# Mutating a minibinder against an ImmA/IrrE family metallo-endopeptidase

The binder covers a mainly helical patch of an ImmA/IrrE family metallo-endopeptidase from a Saprospiraceae bacterium. Exposed leucines sit among charged side chains there, beside a loop containing glycine and isoleucine.

Target sequence: MSRIKIIIALLVATWLLNACNSSDSLETDPELEPYFQMFADEGLLRGIIVDYEAARIEGLLQDIPDSNVQGQCFRNEERPRKVIVDVAYWDNASEAEKEFIIFHELGHCFLDRGHLDTSNPDGTCVSIMHSNPNVCDFNLTDKNRKEYLNELFFN

Starting binder, 63 residues: MARKIEFDSEEERQAALARIMRLPRVRGMSPERRRELYEIVARGLEEGDPEVVRREIKALLAR

Modelled complex:
């Protein structure tokens, strides 16, 4: 009797917790959601499941005080992890720049990658994970996008 | 945003399909569920609609 009631209570509690967690625990800024989804889609095509609820990752547009910082990944002791993008940068960014900054920060937050500050012999950046894309030739285009995404997800 | 999936070749599309079908969560499915998932993913990749593929995979995995 008591074990059956405990089991039923545990099943109900886990159901309620899942519903509550999926509705309350992660809030990604609506402007960032399409790019978060794009990252998940590109990961799936490469055999990587990106589940932000399971990984506890959310995205926020905020005013970042340091004018030299366009985005951040906070992955310390607190959950969820936070991709933060500077709102002024975002409002002036092209679609390619928006994709770059989101994929770069999710490279930190989801893929646990550090920076890769290598340049190719022709002066282009090797990786989306470059810490300062202004010091190498970086322009995310339809022609080179697939190569950069392969580097991002497979390394 | 509705970025369409574009493959440069049939070989590339088949490689993506194979990567998805080798996922541990997919390999652990029953043969019937794996066949259903295969058909959904293959069609979605052929049509180039990642939202359909993702949504159907998520729904299938939740069962």
């Amino acid at each position: 009797m008591s074990r059956i009631k405990i089991i039923i209570a545990l099943l109900v509690a886990t159901w309620l917790l899942n519903a509550c967690n999926s509705s309350d625990s992660l809030e990604t800024d609506p402007e960032l959601e399409p790019y978060f989804q794009m990252f998940a889609d590109e990961g799936l095509l490469r055999g990587i499941i990106v589940d932000y609820e399971a990984a506890r990752i959310e995205g926020l547009l905020q005013d970042i005080p340091d004018s030299n910082v366009q985005g951040q990944c906070f992955r310390n002791e607190e959950r969820p992890r936070k991709v933060i993008v500077d709102v002024a940068y975002w409002d002036n960014a092209s679609e390619a720049e928006k994709e770059f900054i989101i994929f770069h920060e999710l490279g930190h937050c989801f893929l646990d990658r550090g920076h890769l500050d290598t340049s190719n012999p022709d002066g282009t950046c090797v990786s989306i994970m470059h810490s300062n894309p202004n010091v190498c030739d970086f322009n995310l285009t339809d022609k080179n996008r697939k190569e950069y995404l392969n580097e991002l997800f497979f390394n | 945003m509705a970025r369409k999936i574009e493959f440069d070749s049939e070989e590339e599309r088949q490689a993506a399909l194979a990567r998805i079908m080798r996922l541990p969560r997919v390999r652990g499915m029953s043969p019937e569920r794996r066949r259903e998932l295969y058909e959904i993913v293959a069609r979605g990749l052929e049509e180039g609609d990642p939202e359909v593929v993702r949504r159907e995979i998520k729904a299938l995995l939740a069962r």

All structures are computed, and each outcome is inferred from the modelled interface rather than measured. Every round mutates the best design so far and is compared with it.

## Round 1: Met1Ser/Ala16Glu

The binder's N-terminal Met1 rests on target Tyr35 and Met38, while Ala16 in helix 1 grazes target Leu45. The variant ranks lower and cannot be placed reliably. Losing nonpolar contact or bringing a charge near the leucine could be responsible.

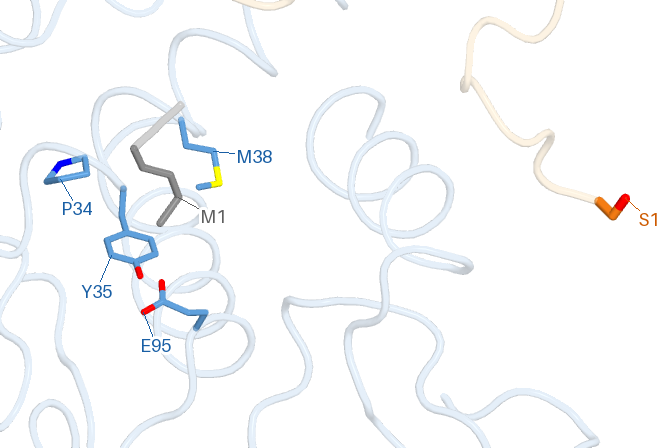
Met1Ser on the earlier pose near target Tyr35 and Met38, with the old side chain gray, the new one orange and target residues blue. These views use one predicted model apiece and draw its polar contacts as dashes; the description keeps to bonds found in a majority of the models.

## Round 2: Arg19Met/Val53Ile

Arg19 in helix 1 lies against target Arg46, and Val53 in helix 4 brushes target Leu44. The calculation disfavors the pair, finding no dependable binding mode. Methionine lacks arginine's hydrogen-bond donors, though the added bulk at 53 may also matter.

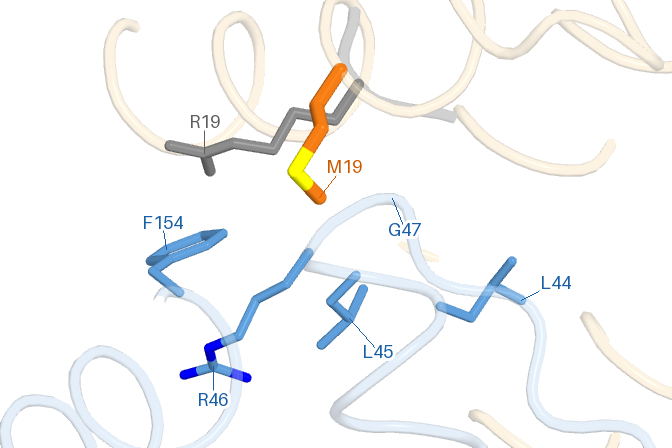
Arg19Met on the earlier pose, near target Arg46 and Gly47.

## Round 3: Ile5Met/Arg19Val

Ile5, in the N-terminal loop, contacts target Leu45, and Arg19 meets target Arg46. Predicted binding is weaker, with the binder's placement uncertain. Valine may lack the reach and polar tip needed at 19, and methionine is more flexible than isoleucine.

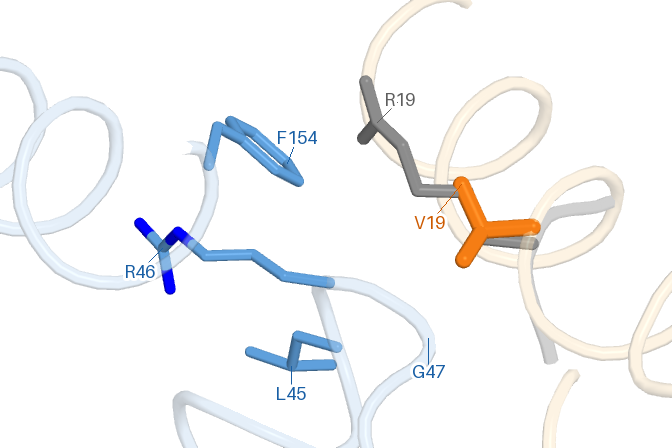
Arg19Val on the earlier pose, near target Arg46 and Phe154.

## Round 4: Arg3Gln/Arg19Leu

Loop residue Arg3 forms a salt bridge with target Asp142 and lies against the like-charged target Arg145; Arg19 touches target Arg46. This variant ranks worse and has no trustworthy pose. Either lost arginine could account for that.

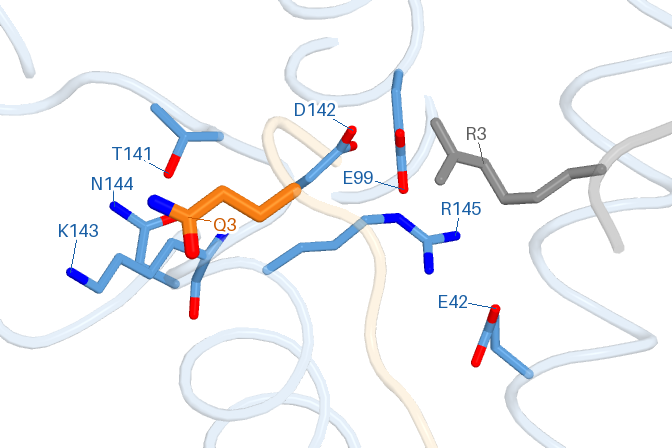
Arg3Gln on the earlier pose, near target Asp142 and Arg145.

## Round 5: Arg27Ala/Leu45Met

Arg27 in helix 2 has no lasting target contact, and the binder's Leu45 in helix 3 only skims the target's Leu45. The result ranks lower, without a reliable pose, so the starting design stays. Such sparse contacts do not explain the decline.

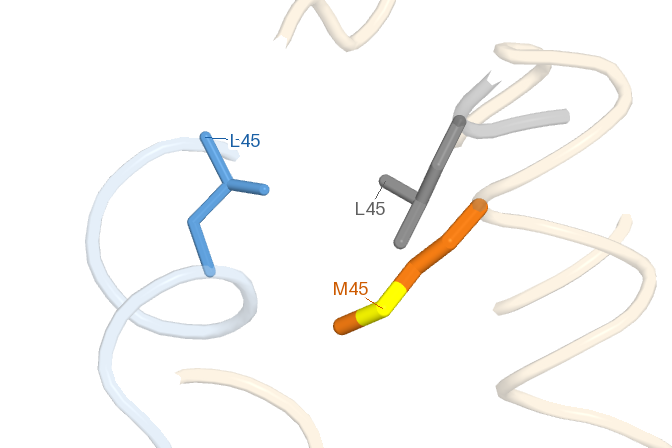
The binder's Leu45Met beside the target's Leu45.

## Round 6: Leu23Asn/Pro50Ala

Leu23, in the loop after helix 1, covers target Gly47 and Ile49. Pro50 in helix 4 lightly touches target Asp41. The calculation strongly favors this pair, which becomes the best design so far.

The binder shifts. Asn23 keeps the contact with target Ile49, and Ala50 grazes target Asp41 and Leu44. Binder Ile5 and Phe7 gain contacts with target Leu44 and Leu45, respectively, and Arg19 hydrogen-bonds to the backbone of target Arg46. Binder Arg3 leaves target Arg145. The benefit plausibly comes from this reseating, which neither mutation can claim alone.

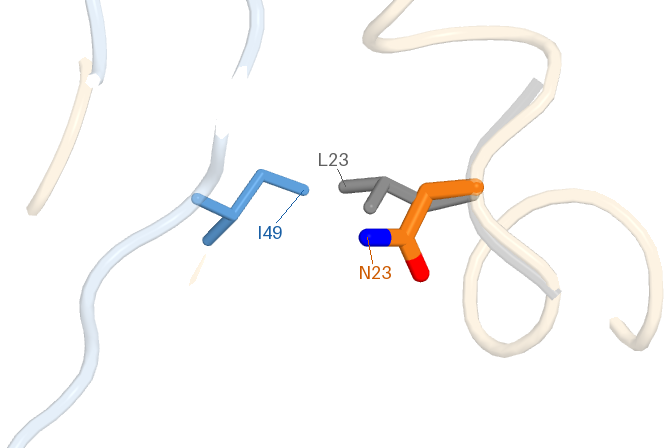
Leu23Asn beside target Ile49, with the old binder superposed on the new pose.

## Round 7: Ile20Phe/Arg25His

Ile20 in helix 1 now sits on target Gly47 and Ile49, and Arg25 in helix 2 brushes target Asp51 and Ala54. Predicted binding is much weaker. Phe20 keeps both partners, but His25 makes no stable contact, and the binder moves, parting Asn23 from target Ile49. The ring at 20 may be too bulky, or the positive charge at 25 may be missed.

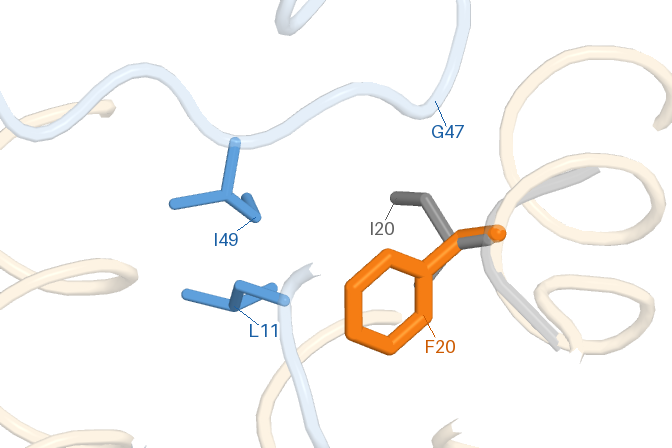
Ile20Phe near target Gly47 and Ile49, with the old binder superposed on the new pose.

## Round 8: Val53Leu

Val53 now rests against target Leu44. Leucine here ranks worse. It still touches that residue, but binder Ile5 and Phe7 lose target Leu44 and Leu45, and Arg19 loses its hydrogen bond. Together with Val53Ile, this suggests little room for a side chain larger than valine.

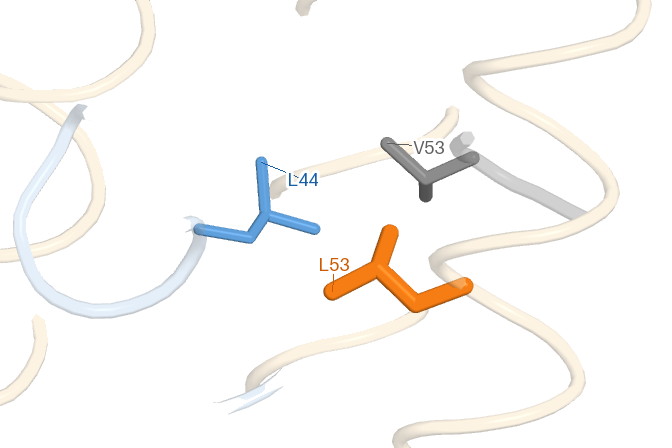
Val53Leu against target Leu44.

## Round 9: Arg27Ala/Lys58Arg

Arg27 has no persistent partner, while Lys58 in helix 4 forms a salt bridge with target Glu53. The variant ranks higher, and both mutations are carried forward. Ala27 remains off the interface, and Arg58 pairs with target Asp51 instead. That new pairing may explain the gain, since Arg27Ala was also in the lower-ranked variant of round 5, but neither change is tested alone.

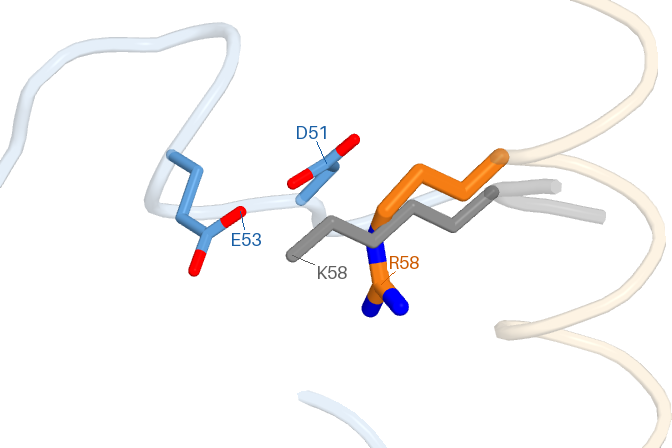
Lys58Arg with target Asp51 and Glu53.

## Round 10: Arg3Thr/Val26Tyr

Arg3 now touches target Gln37 and forms a salt bridge with target Asp41; Val26 in helix 2 grazes target Ile49. The calculation disfavors the change. Tyr26 hydrogen-bonds to the backbone of target Gly47, but Thr3 loses steady contact and Asn23 leaves target Ile49. These losses apparently outweigh the new bond.

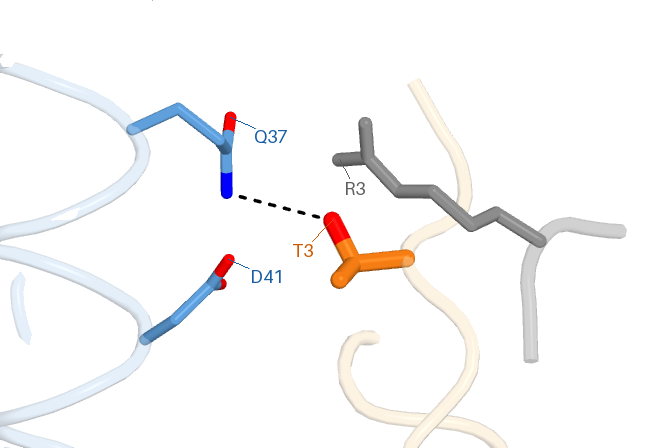
Arg3Thr near target Gln37 and Asp41, with the old binder superposed on the new pose.

## Round 11: Arg3His/Ile5Trp

Arg3 pairs with target Asp41, and Ile5 spans target Asp41, Leu44 and Leu45. This combination ranks far lower. His3 hydrogen-bonds to target Glu42, and Trp5 keeps its predecessor's partners while bonding to the backbone of target Asp41. However, binder Arg19 loses its hydrogen bond, and both it and Ile20 leave target Gly47. The large indole may lever helix 1 away, compounding the lost salt bridge.

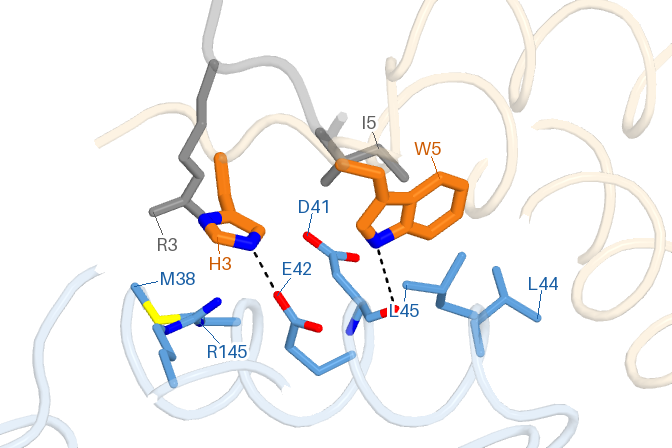
Arg3His/Ile5Trp near target Asp41, Glu42, Leu44 and Leu45, with the old binder superposed on the new pose.

## Round 12: Glu12Thr/Arg19Tyr

In helix 1, Glu12 forms a salt bridge with target Lys146, while Arg19 bonds to the backbone of target Arg46 and touches target Gly47 and Phe154. Predicted binding weakens sharply, and no credible pose remains. Threonine cannot supply the negative charge, and tyrosine probably cannot match arginine's flexible reach.

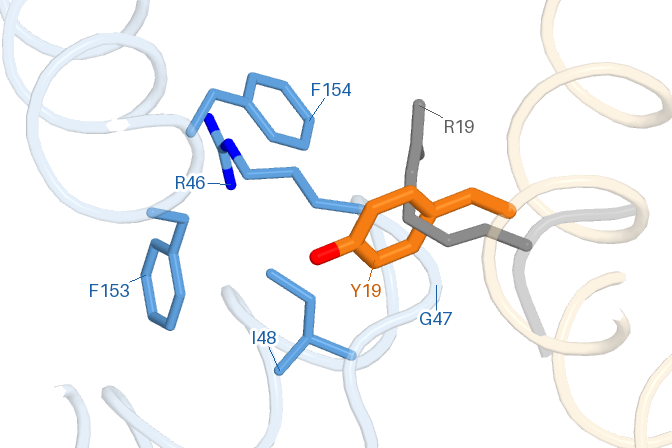
Arg19Tyr on the earlier pose, near target Arg46, Gly47 and Phe154.

## Round 13: Glu12His/Ile20Ser

Glu12 pairs with target Lys146, and Ile20 covers target Gly47 and Ile49. The variant is strongly disfavored by the calculation, which cannot place it with confidence. It likely suffers from giving up a charge pair, a hydrophobic contact or both.

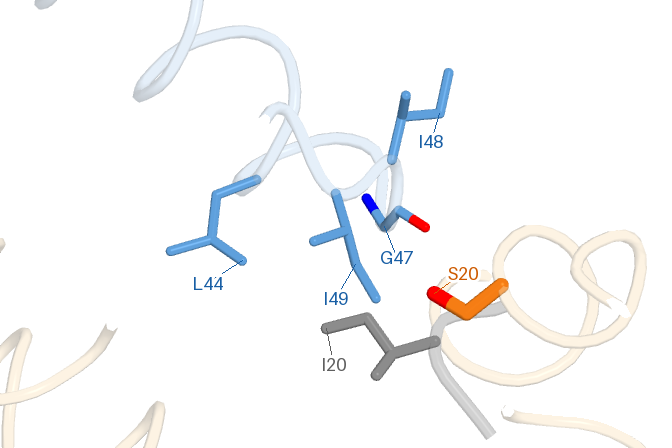
Ile20Ser on the earlier pose, near target Gly47 and Ile49.

## Round 14: Glu6Asp/Ala50Arg

Loop residue Glu6 skims target Leu45, and Ala50 lightly touches target Asp41 and Leu44. The pair ranks much worse. Asp6 has no consistent contact, Arg50 lies on target Leu45, and the binder shifts, pulling Ile5 off target Asp41 and Leu44. Arginine may crowd a space that alanine fits.

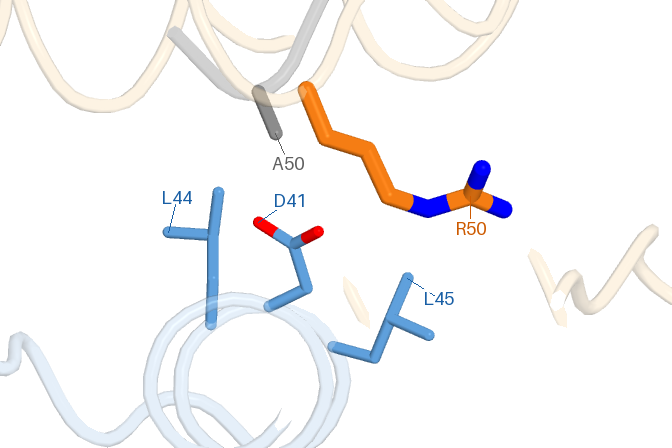
Ala50Arg near target Asp41, Leu44 and Leu45.

## Round 15: Ile5Thr/Glu6Asp

Ile5 contacts target Asp41, Leu44 and Leu45, the last of which Glu6 also grazes. Predicted binding is far weaker. Asp6 forms salt bridges with target Arg46 and Arg145, though it approaches the like-charged target Glu42. Thr5 retains only target Leu45, and binder Arg58 loses its salt bridge. The new charge pairs seem not to repay the reduced hydrophobic cover, although Glu6Asp itself may be costly.

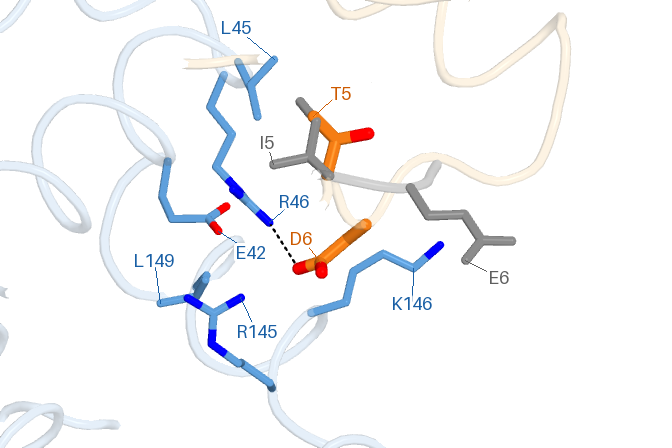
Ile5Thr/Glu6Asp near target Leu45, Arg46 and Arg145, with the old binder superposed on the new pose.

## Round 16: Arg54Asn

Arg54 in helix 4 hydrogen-bonds to the backbone of target Ala40 and forms a salt bridge with target Asp41. Asparagine ranks better and is kept. It preserves the backbone bond, hydrogen-bonds to target Asp41 and touches target Leu44. Binder Arg3 and Arg25 gain salt bridges with target Glu42 and Asp51, respectively, while Arg58 loses its own and Ile5 loses some packing. The compact amide may let helix 4 sit closer, since binder Ala50 now rests on target Asp41.

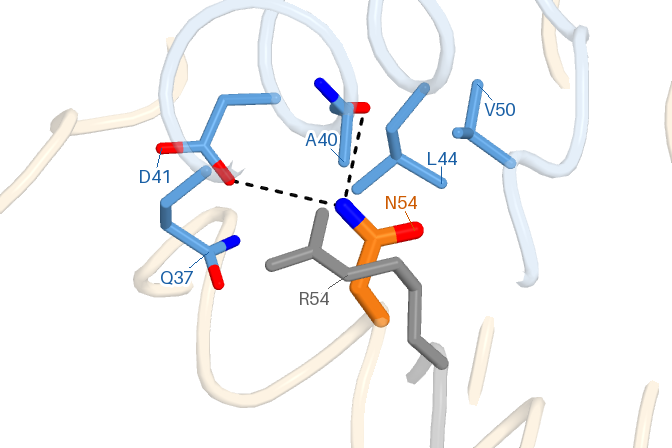
Arg54Asn with target Ala40, Asp41 and Leu44.

## Round 17: Arg3His/Leu61Met

Arg3 touches target Asp41 and pairs with target Glu42, close to the like-charged target Arg145. Leu61 in helix 4 lies on target Ile49. The calculation heavily disfavors this variant. Met61 keeps its partner, whereas His3 contacts only target Gln37. The lost salt bridge is the likelier cause, as every variant replacing Arg3 ranks lower, though each includes another mutation.

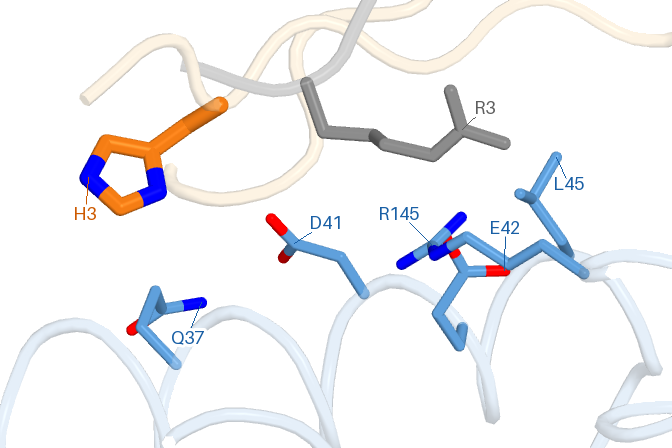
Arg3His near target Gln37, Asp41 and Glu42.

## The final design

The best design comes from round 16 and carries Leu23Asn/Arg27Ala/Pro50Ala/Arg54Asn/Lys58Arg. It ranks far higher than the start, with a confidently predicted interface.

Final sequence: MARKIEFDSEEERQAALARIMRNPRVAGMSPERRRELYEIVARGLEEGDAEVVNREIRALLAR

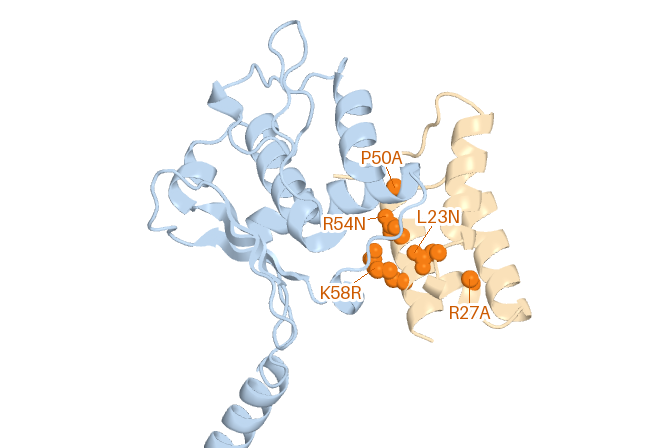
The final complex, with the target pale blue, the binder pale orange and the side chains that differ from the start as orange spheres.

## What the predictions favor

The predictions favor nonpolar cover over three target residues: Leu44, met by binder Leu45 and Val53; Leu45, met by binder Ile5 and Phe7; and Ile49, met by binder Ile20, Ile57 and Leu61, with Asn23 alongside. Near target Ala40 and Asp41, they favor compact binder residues: alanine at 50 and a hydrogen-bonding asparagine at 54.

Around this center, the favored binder places Arg19 at the backbone of target Arg46, Arg3 at target Glu42, Arg25 and Arg58 near target Asp51, and Asp8 and Glu12 at target Lys146.

The calculations argue against extra bulk at binder positions 5, 20, 50 and 53, small polar residues at 5 and 20, and loss of charge at 3, 12 and 19. Only the preferences at 53 and 54 rest on single mutations; the others are inferred from paired changes or modelled contacts.